The surface to be covered was chemically mixed: threonine side chains and an exposed glycine on helices, a loop where a methionine sat among serines and threonines, a strand edge with a tyrosine, and arginines that can offer either charge or the greasy length of their side chains. A binder had to cover the nonpolar patches without leaving polar groups unsatisfied. The target was an Arf-GAP domain-containing protein from Bilateria; domains of this family stimulate GTP hydrolysis by Arf proteins. All structures and outcomes described here were computed by a structure prediction model, the outcomes being its interface scores, and none has been tested by experiment.

Target sequence: FSESALEGVGNGWTVTGAKRKQEEKHLKMLREMTSLPPNRKCFDCDQRGPTYANMTVGSFVCTTCSGILRGLNPPHRVKSISMTTFTQQEIEFLQKHSNEVCKHIWLGLYDDKSSVVPDFREPQKVKEFLQEKYEKKRW

Starting binder, a 67-residue minibinder: SSRSPEEKEELKQAREIYLYYKEQIKKAKGDPAKRKKMERQFRQIISDATPRARIILRRKYRRLFLQ

Modelled complex:
Amino acid sequence: FSESALEGVGNGWTVTGAKRKQEEKHLKMLREMTSLPPNRKCFDCDQRGPTYANMTVGSFVCTTCSGILRGLNPPHRVKSISMTTFTQQEIEFLQKHSNEVCKHIWLGLYDDKSSVVPDFREPQKVKEFLQEKYEKKRW
Amino acid sequence: SSRSPEEKEELKQAREIYLYYKEQIKKAKGDPAKRKKMERQFRQIISDATPRARIILRRKYRRLFLQ
Repeated sequence: FSESALEGVGNGWTVTGAKRKQEEKHLKMLREMTSLPPNRKCFDCDQRGPTYANMTVGSFVCTTCSGILRGLNPPHRVKSISMTTFTQQEIEFLQKHSNEVCKHIWLGLYDDKSSVVPDFREPQKVKEFLQEKYEKKRW
Repeated sequence: SSRSPEEKEELKQAREIYLYYKEQIKKAKGDPAKRKKMERQFRQIISDATPRARIILRRKYRRLFLQ
């Protein structure tokens, strides 16, 4: 039993209580961002209901793409929206980018009429697509 | 005793993470370095998680890597 164990028990005026309130505020802001139409789908595979933030580029992605992004070279830094905590600076970074800004940065030359769309059910094909996007910067 | 919406979401994500890494470990059969890389990635997911989510994720980790 240590003195530090008691610091987590208090009213909403303790450092622990203020930290929890800020975390709840940040989670609410993330949920509001992902409710906006550009952010309702995974930036990398278009599946609905993204669950991760890509902190390397500022996009919102699904769990499967978050795993693929960790395997790129260099790896992207990805964080679960619901299972991690975000700093104010991280929230602001996501607000400034989001999927819409990332589309202009990473898919600026993408033409849906001339480009091959991978079968997103095939994770290896998604990985190859993301290597074209992020490592080779094809678009 | 029903689970909160937050707990249900965490369980769903943990299951999705589990399934992803189960498949990656299967693909890494015969490649111990890739298997170790997958384990390091999962440990980082746990390290980044809130205390509550970490409990769920550690259970999945044990199922994947310690059996």

In the starting model, the binder's first helix crossed the target's helical surface and reached the strand and loop. Its second helix supplied Gln41 and Ile45 against the target's Arg70, while Thr50, Ala53 and Leu57 lay against the loop around the target's Met83. Every change below was made in the binder, and the starting design served as the first reference.

The first candidate carried Tyr20His, in the middle of helix 1. Tyr20 had rested against the target's Thr64, Gly67 and Ile68, and its side chain had hydrogen-bonded to the backbone of Gly67 and Ile68. The candidate was strongly disfavored by the calculation, so Tyr20 stayed. His20 kept only the contact with Gly67, probably because the smaller ring could not span the same surface.

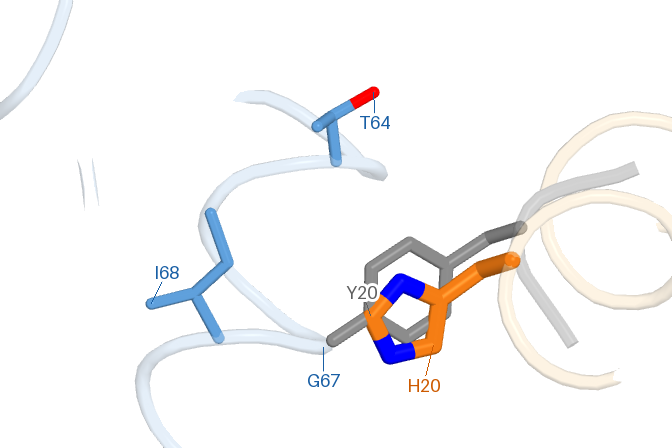
Close-up of Tyr20His, with the old side chain in gray, the new one in orange and the target's Thr64, Gly67 and Ile68 in blue. Throughout, dashed lines are the polar contacts of just the one model drawn; the text counts only contacts that most of the models share.

The second candidate combined Glu9Trp on helix 1 with Ala53Trp on helix 3. Glu9 had only grazed the target's Thr51 and Ser82; Ala53 had sat against Met83. The pair ranked about level with the best design so far and was not carried forward. Trp9 now lay firmly on Thr51 and Ser82, and Trp53 held Met83, but Gln13 lost its contact with Met83 and its hydrogen bond to Ser80, and Glu10 moved from Met83 to Ser82. Gains and losses plausibly cancelled.

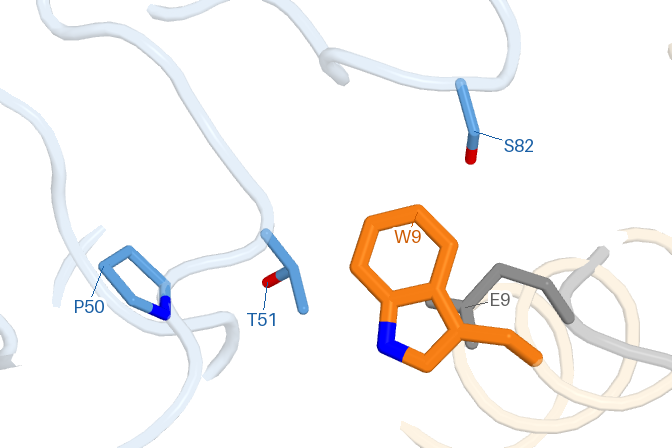
Close-up of Glu9Trp beside the target's Pro50, Thr51 and Ser82.

Next came Ala49Met, in the binder's loop before helix 3, where the small alanine had lightly touched the target's Met83 and Thr84. The change was predicted to weaken binding by a large margin, and alanine was retained. The model could not place Met49 with confidence, which may mean that this tight spot near the target's loop had no room for a long side chain.

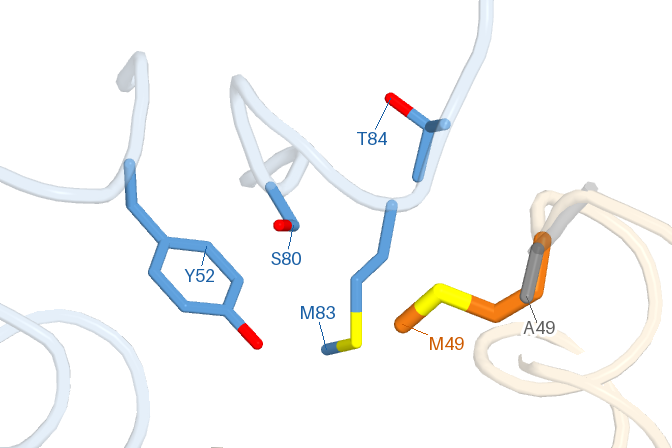
Close-up of Ala49Met near the target's Tyr52, Ser80, Met83 and Thr84.

The fourth candidate, Lys27Asp, reversed a charge towards the end of helix 1. Lys27 had made only slight contact with the target's Pro123. The calculation showed no clear change, and the best design so far kept its lysine. Asp27 had no lasting contact with the target, as might be expected of a position at the margin of the interface.

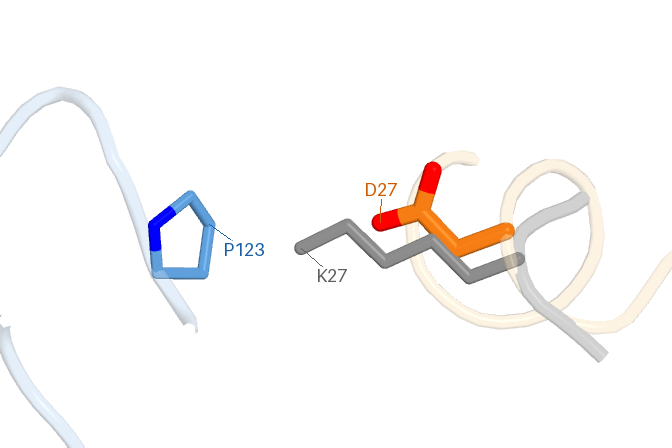
Close-up of Lys27Asp near the target's Pro123.

Ile45His then altered helix 2, where Ile45 had lain along the target's Arg70. This was expected to be a much weaker binder, and Ile45 was kept. No reliable position was predicted for His45. A likely reason is that a polar ring was a poor substitute for an aliphatic side chain against the nonpolar part of the arginine.

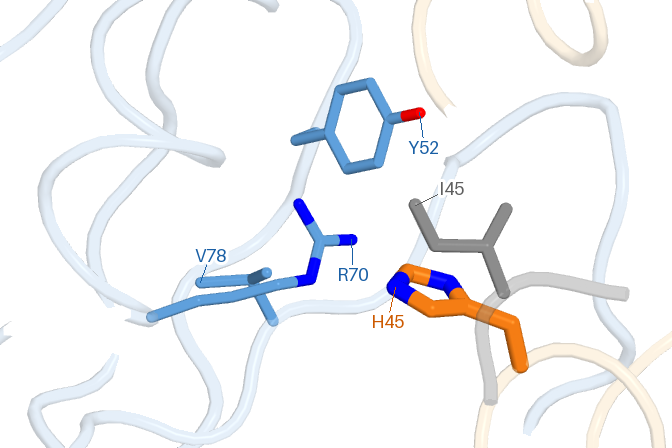
Close-up of Ile45His near the target's Tyr52, Arg70 and Val78.

The sixth candidate paired Glu6Asp, near the start of helix 1, with Ile45Leu on helix 2. Glu6 had come close to the target's Arg31 without a firm contact, and Ile45 again lay against Arg70. Together they made a poorer predicted binder, and neither was adopted. Asp6 formed a salt bridge with Arg31 and Leu45 still covered Arg70, so the contacts do not explain the loss, nor can it be assigned to one change.

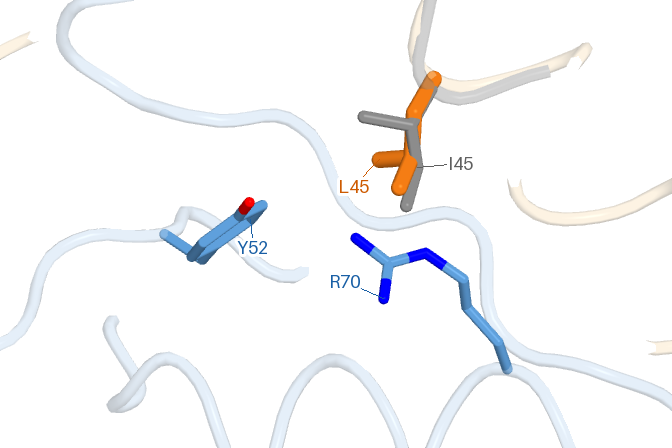
Close-up of Ile45Leu near the target's Tyr52 and Arg70.

Glu16His followed, on helix 1, where Glu16 had both hydrogen-bonded to the target's Thr63 and rested against it. The candidate ranked far worse, leaving Glu16 in place. His16 still lay on Thr63 but no longer hydrogen-bonded to it, and that missing polar contact is the probable cause.

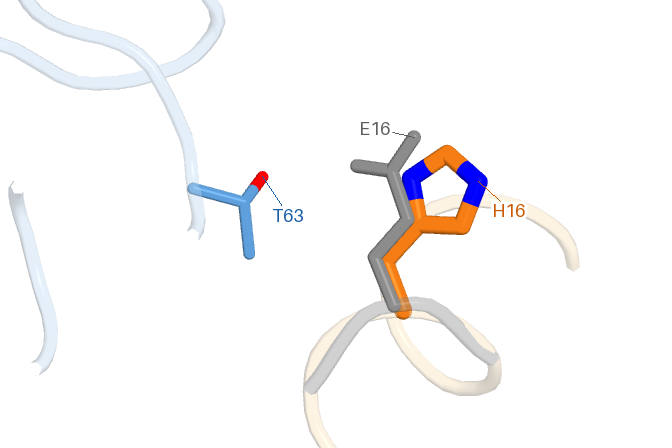
Close-up of Glu16His at the target's Thr63.

The eighth candidate joined Glu6Phe on helix 1 to Asp48Met at the end of helix 2. Glu6 had passed near Arg31, and Asp48 had brushed Met83 and Thr84. The combination was heavily disfavored by the calculation and was dropped. Phe6 settled on the target's Leu27, while Met48 made only light contacts with Val78, Met83 and Thr84. The whole binder also shifted: Glu16 no longer lay against Thr63, and Tyr20 lost its hydrogen bonds to the backbone of Gly67 and Ile68. That disruption may account for the result, though which change caused it is unknown.

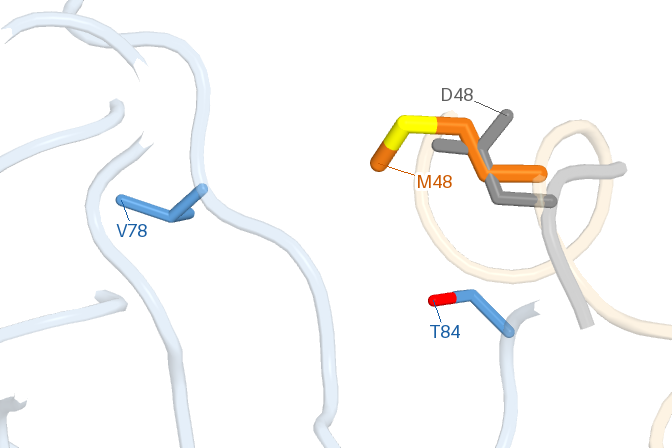
Close-up of Asp48Met near the target's Val78 and Thr84.

Glu6Met and Tyr21His were then made together on helix 1. Glu6 had been near Arg31, and Tyr21 had touched the edge of Arg70. The double change was predicted to weaken binding greatly, so both original residues remained. Met6 only skimmed Leu27, His21 held no stable contact, and Ile17 gained one with the target's Tyr52. These small differences do not explain so large a drop.

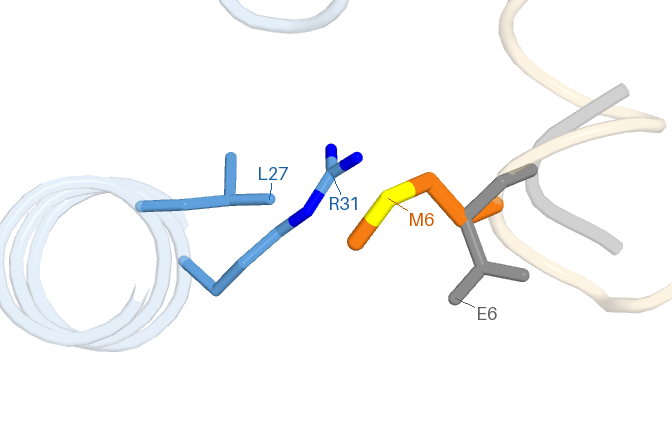
Close-up of Glu6Met near the target's Leu27 and Arg31.

The tenth candidate tested the same two positions with Glu6Gln and Tyr21Glu, replacing the same marginal contacts with Arg31 and Arg70. It too was expected to be a far weaker binder, and the best design so far was unchanged. Neither new side chain could be placed confidently, so the model offers no contact-based reason and does not separate the two effects.

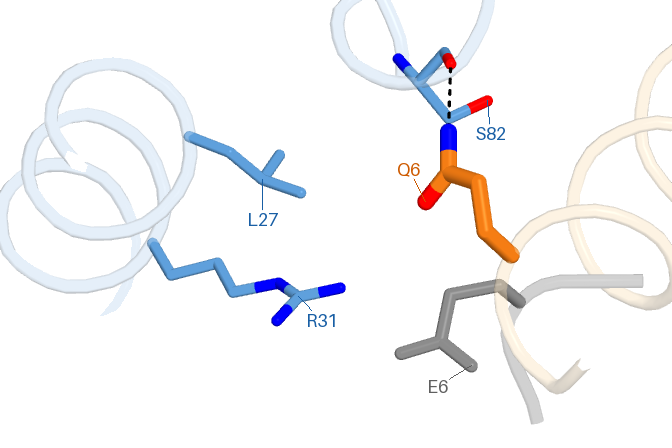
Close-up of Glu6Gln near the target's Leu27, Arg31 and Ser82.

Gln13Leu and Glu16Ala came next, both on helix 1. Gln13 had covered the target's Thr51 and Met83 and hydrogen-bonded to Ser80 and Ser82; Glu16 had held Thr63 by contact and hydrogen bond. The pair ranked worse, and neither was kept. Leu13 preserved the contacts with Thr51 and Met83 but not the hydrogen bonds, Ala16 scarcely reached Thr63, and Glu9 gained a salt bridge with Arg31. The lost polar contacts may have mattered, but the pairing leaves open at which position.

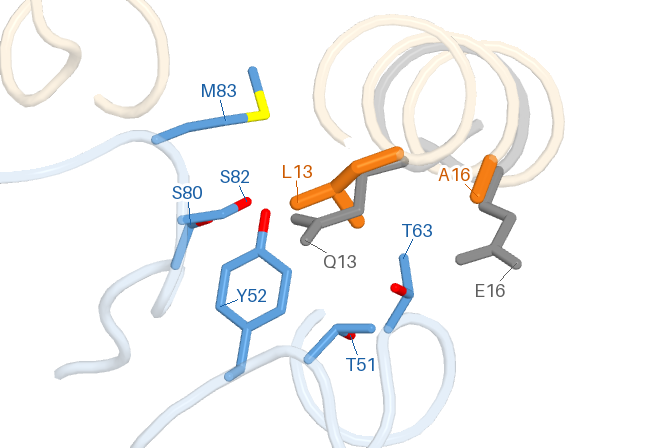
Close-up of Gln13Leu and Glu16Ala near the target's Thr51, Tyr52, Thr63, Ser80, Ser82 and Met83.

The twelfth candidate combined Tyr21Leu on helix 1 with Gln41Asn on helix 2. Both old residues had faced Arg70, Tyr21 at its edge and Gln41 in firm contact. The result was a much poorer predicted binder, and both were restored. Neither Leu21 nor Asn41 had a dependable position. Asparagine's shorter side chain may have reached Arg70 less well, but the effects were not separated.

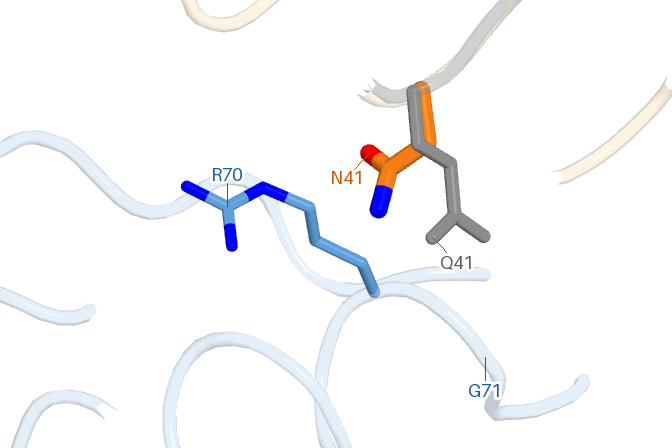
Close-up of Gln41Asn, the variant laid onto the earlier design's pose, with the target's Arg70 and Gly71.

Gln13Val returned to the middle of helix 1 as a single change. As before, Gln13 had lain on Thr51 and Met83 while hydrogen-bonding to Ser80 and Ser82. This candidate was predicted to strengthen binding by a large margin, and it became the best design so far, carrying Val13 forward. Val13 kept the contacts with Thr51 and Met83 and gave up both hydrogen bonds. A compact nonpolar side chain probably suited the methionine surface better than a polar one that had to be buried there.

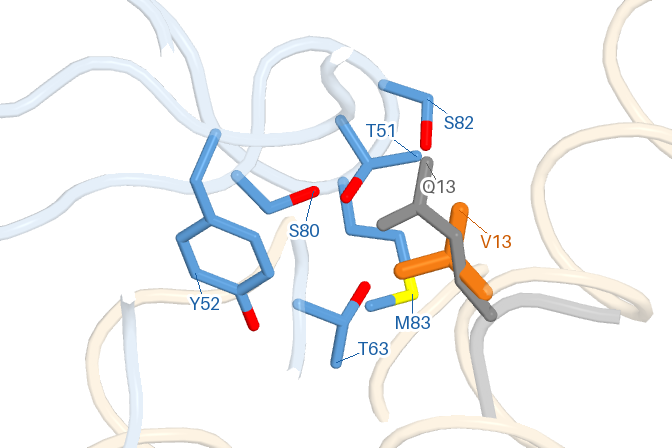
Close-up of Gln13Val near the target's Thr51, Tyr52, Thr63, Ser80, Ser82 and Met83.

With Val13 in place, Glu6Leu was tried near the start of helix 1, where Glu6 now had no lasting contact with the target. It ranked about the same, and Glu6 was kept. Leu6 lay on Leu27 and Ser82, while Glu9 gained a salt bridge with Arg31 and contact with Ser82. Why these additions brought no benefit is not evident from the contacts.

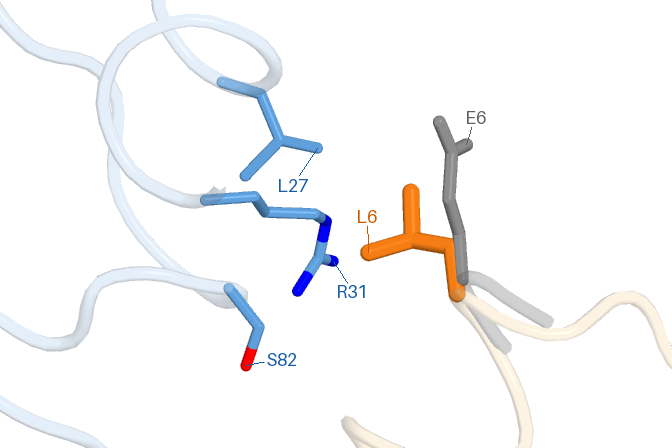
Close-up of Glu6Leu near the target's Leu27, Arg31 and Ser82.

The fifteenth candidate paired Ile17Leu on helix 1 with Thr50Ile in the loop before helix 3. Ile17 had lightly touched the target's Tyr52, Thr63 and Met83. Thr50 had shared a backbone-to-backbone hydrogen bond with Met83 and sat against Thr84. The pair was a better predicted binder, and both changes joined Val13 in the best design so far. Leu17 now rested on Thr63; Ile50 kept the backbone hydrogen bond and covered Met83 as well as Thr84. The added nonpolar contact probably helped, although the two contributions cannot be divided.

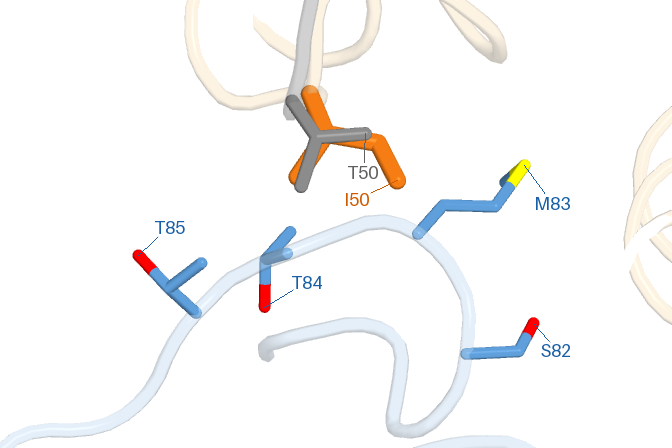
Close-up of Thr50Ile near the target's Ser82, Met83, Thr84 and Thr85.

Tyr20Asn then revisited helix 1. In the updated design, Tyr20 lay on Thr64, Gly67 and Ile68, with its side chain hydrogen-bonded to the backbone of Ile68. The change was disfavored by the calculation, and tyrosine remained. Asn20 formed a hydrogen bond to Thr64 but lost the broad contact, and Gln41 came away from Arg70. One new polar contact probably could not replace the surface covered by the aromatic ring.

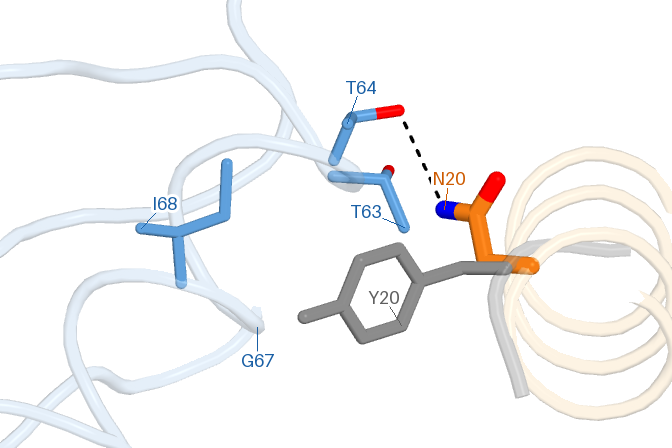
Close-up of Tyr20Asn near the target's Thr63, Thr64, Gly67 and Ile68.

Ile45Thr was tested next on helix 2, where Ile45 still lay against Arg70. It was expected to be a weaker binder, and isoleucine was kept. Thr45 only brushed Tyr52 and Arg70, although the side chain of Gln41 gained a hydrogen bond to the backbone of Arg70. The smaller, more polar residue likely gave up useful nonpolar contact.

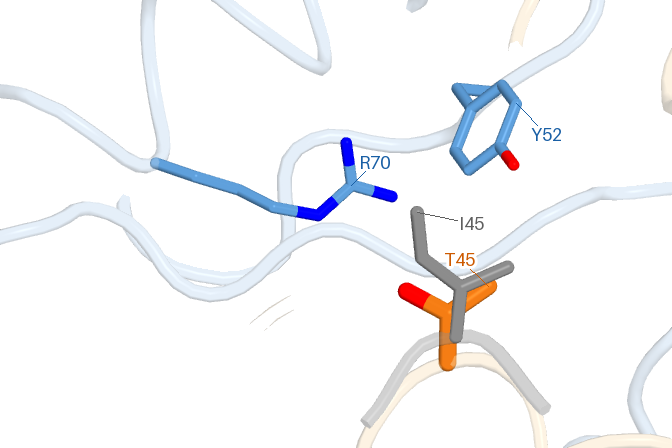
Close-up of Ile45Thr near the target's Tyr52 and Arg70.

The eighteenth candidate combined Tyr20Met on helix 1 with Ile45Glu on helix 2, replacing the tyrosine's contacts with Thr64, Gly67 and Ile68 and the isoleucine's with Arg70. It ranked far worse, and neither change was retained. Met20 touched only Thr64 and lost the hydrogen bond to Ile68. Glu45 gained a salt bridge with Arg70 and a hydrogen bond to Tyr52, along with contact against that ring. Those polar gains evidently did not offset the pair's overall cost, part of which may lie in the lost tyrosine contacts.

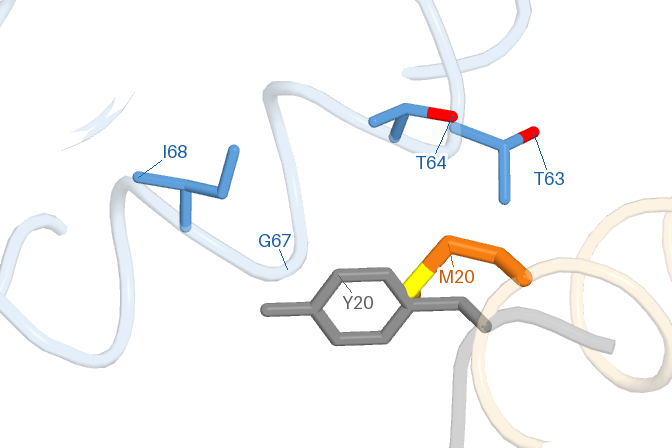
Close-up of Tyr20Met near the target's Thr63, Thr64, Gly67 and Ile68.

The best design overall was therefore the fifteenth candidate, which carried Gln13Val, Ile17Leu and Thr50Ile. It ranked far better than the starting design, and its interface was modelled with confidence.

Final binder sequence: SSRSPEEKEELKVARELYLYYKEQIKKAKGDPAKRKKMERQFRQIISDAIPRARIILRRKYRRLFLQ

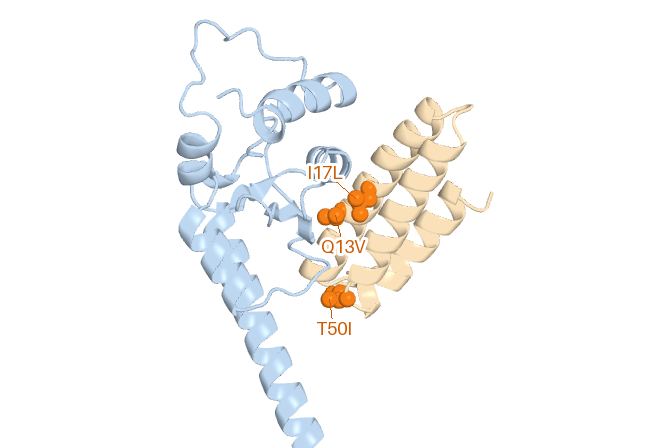
The whole final complex, with the target in pale blue, the binder in pale orange and the side chains changed from the start, Val13, Leu17 and Ile50, as orange spheres.

Taken together, the predictions favored a binder that met this target with nonpolar and aromatic side chains at its center and a few well-placed polar ones. Around the target's Met83 and Thr51, they favored compact valine at position 13 over glutamine; leucine there was seen only alongside Glu16Ala, so it remains unjudged. Leucine at 17 and isoleucine at 50 were favored as a pair, extending nonpolar cover over Thr63, Met83 and Thr84. Alanine suited position 49, where methionine was strongly disfavored.

On the helical surface, position 20 called for tyrosine, which combined a broad ring with a hydrogen bond to the target's backbone. Histidine and asparagine each fell short alone, and methionine did so in a pair. Position 16 favored glutamate, which could hydrogen-bond to Thr63; histidine was much poorer, and alanine was tested only in combination. Against Arg70, position 45 favored isoleucine over histidine or threonine. The salt bridge made by glutamate at 45 accompanied a large loss, but Tyr20 had changed too, so charge there is doubtful rather than excluded. Leucine at 45 is equally unsettled. Keeping Gln41 and Tyr21 was the cautious choice, since every candidate that altered them did poorly, though always with a second change.

Position 27 appeared permissive, and so did position 6 towards leucine, while tryptophans at 9 and 53 were tolerated together without benefit. The predictions thus favored protecting the central contacts and filling nonpolar gaps, and gave little reward for extra contacts at the rim. They advised against trading broad contact for a single new polar one, or forcing bulk into the loop at 49.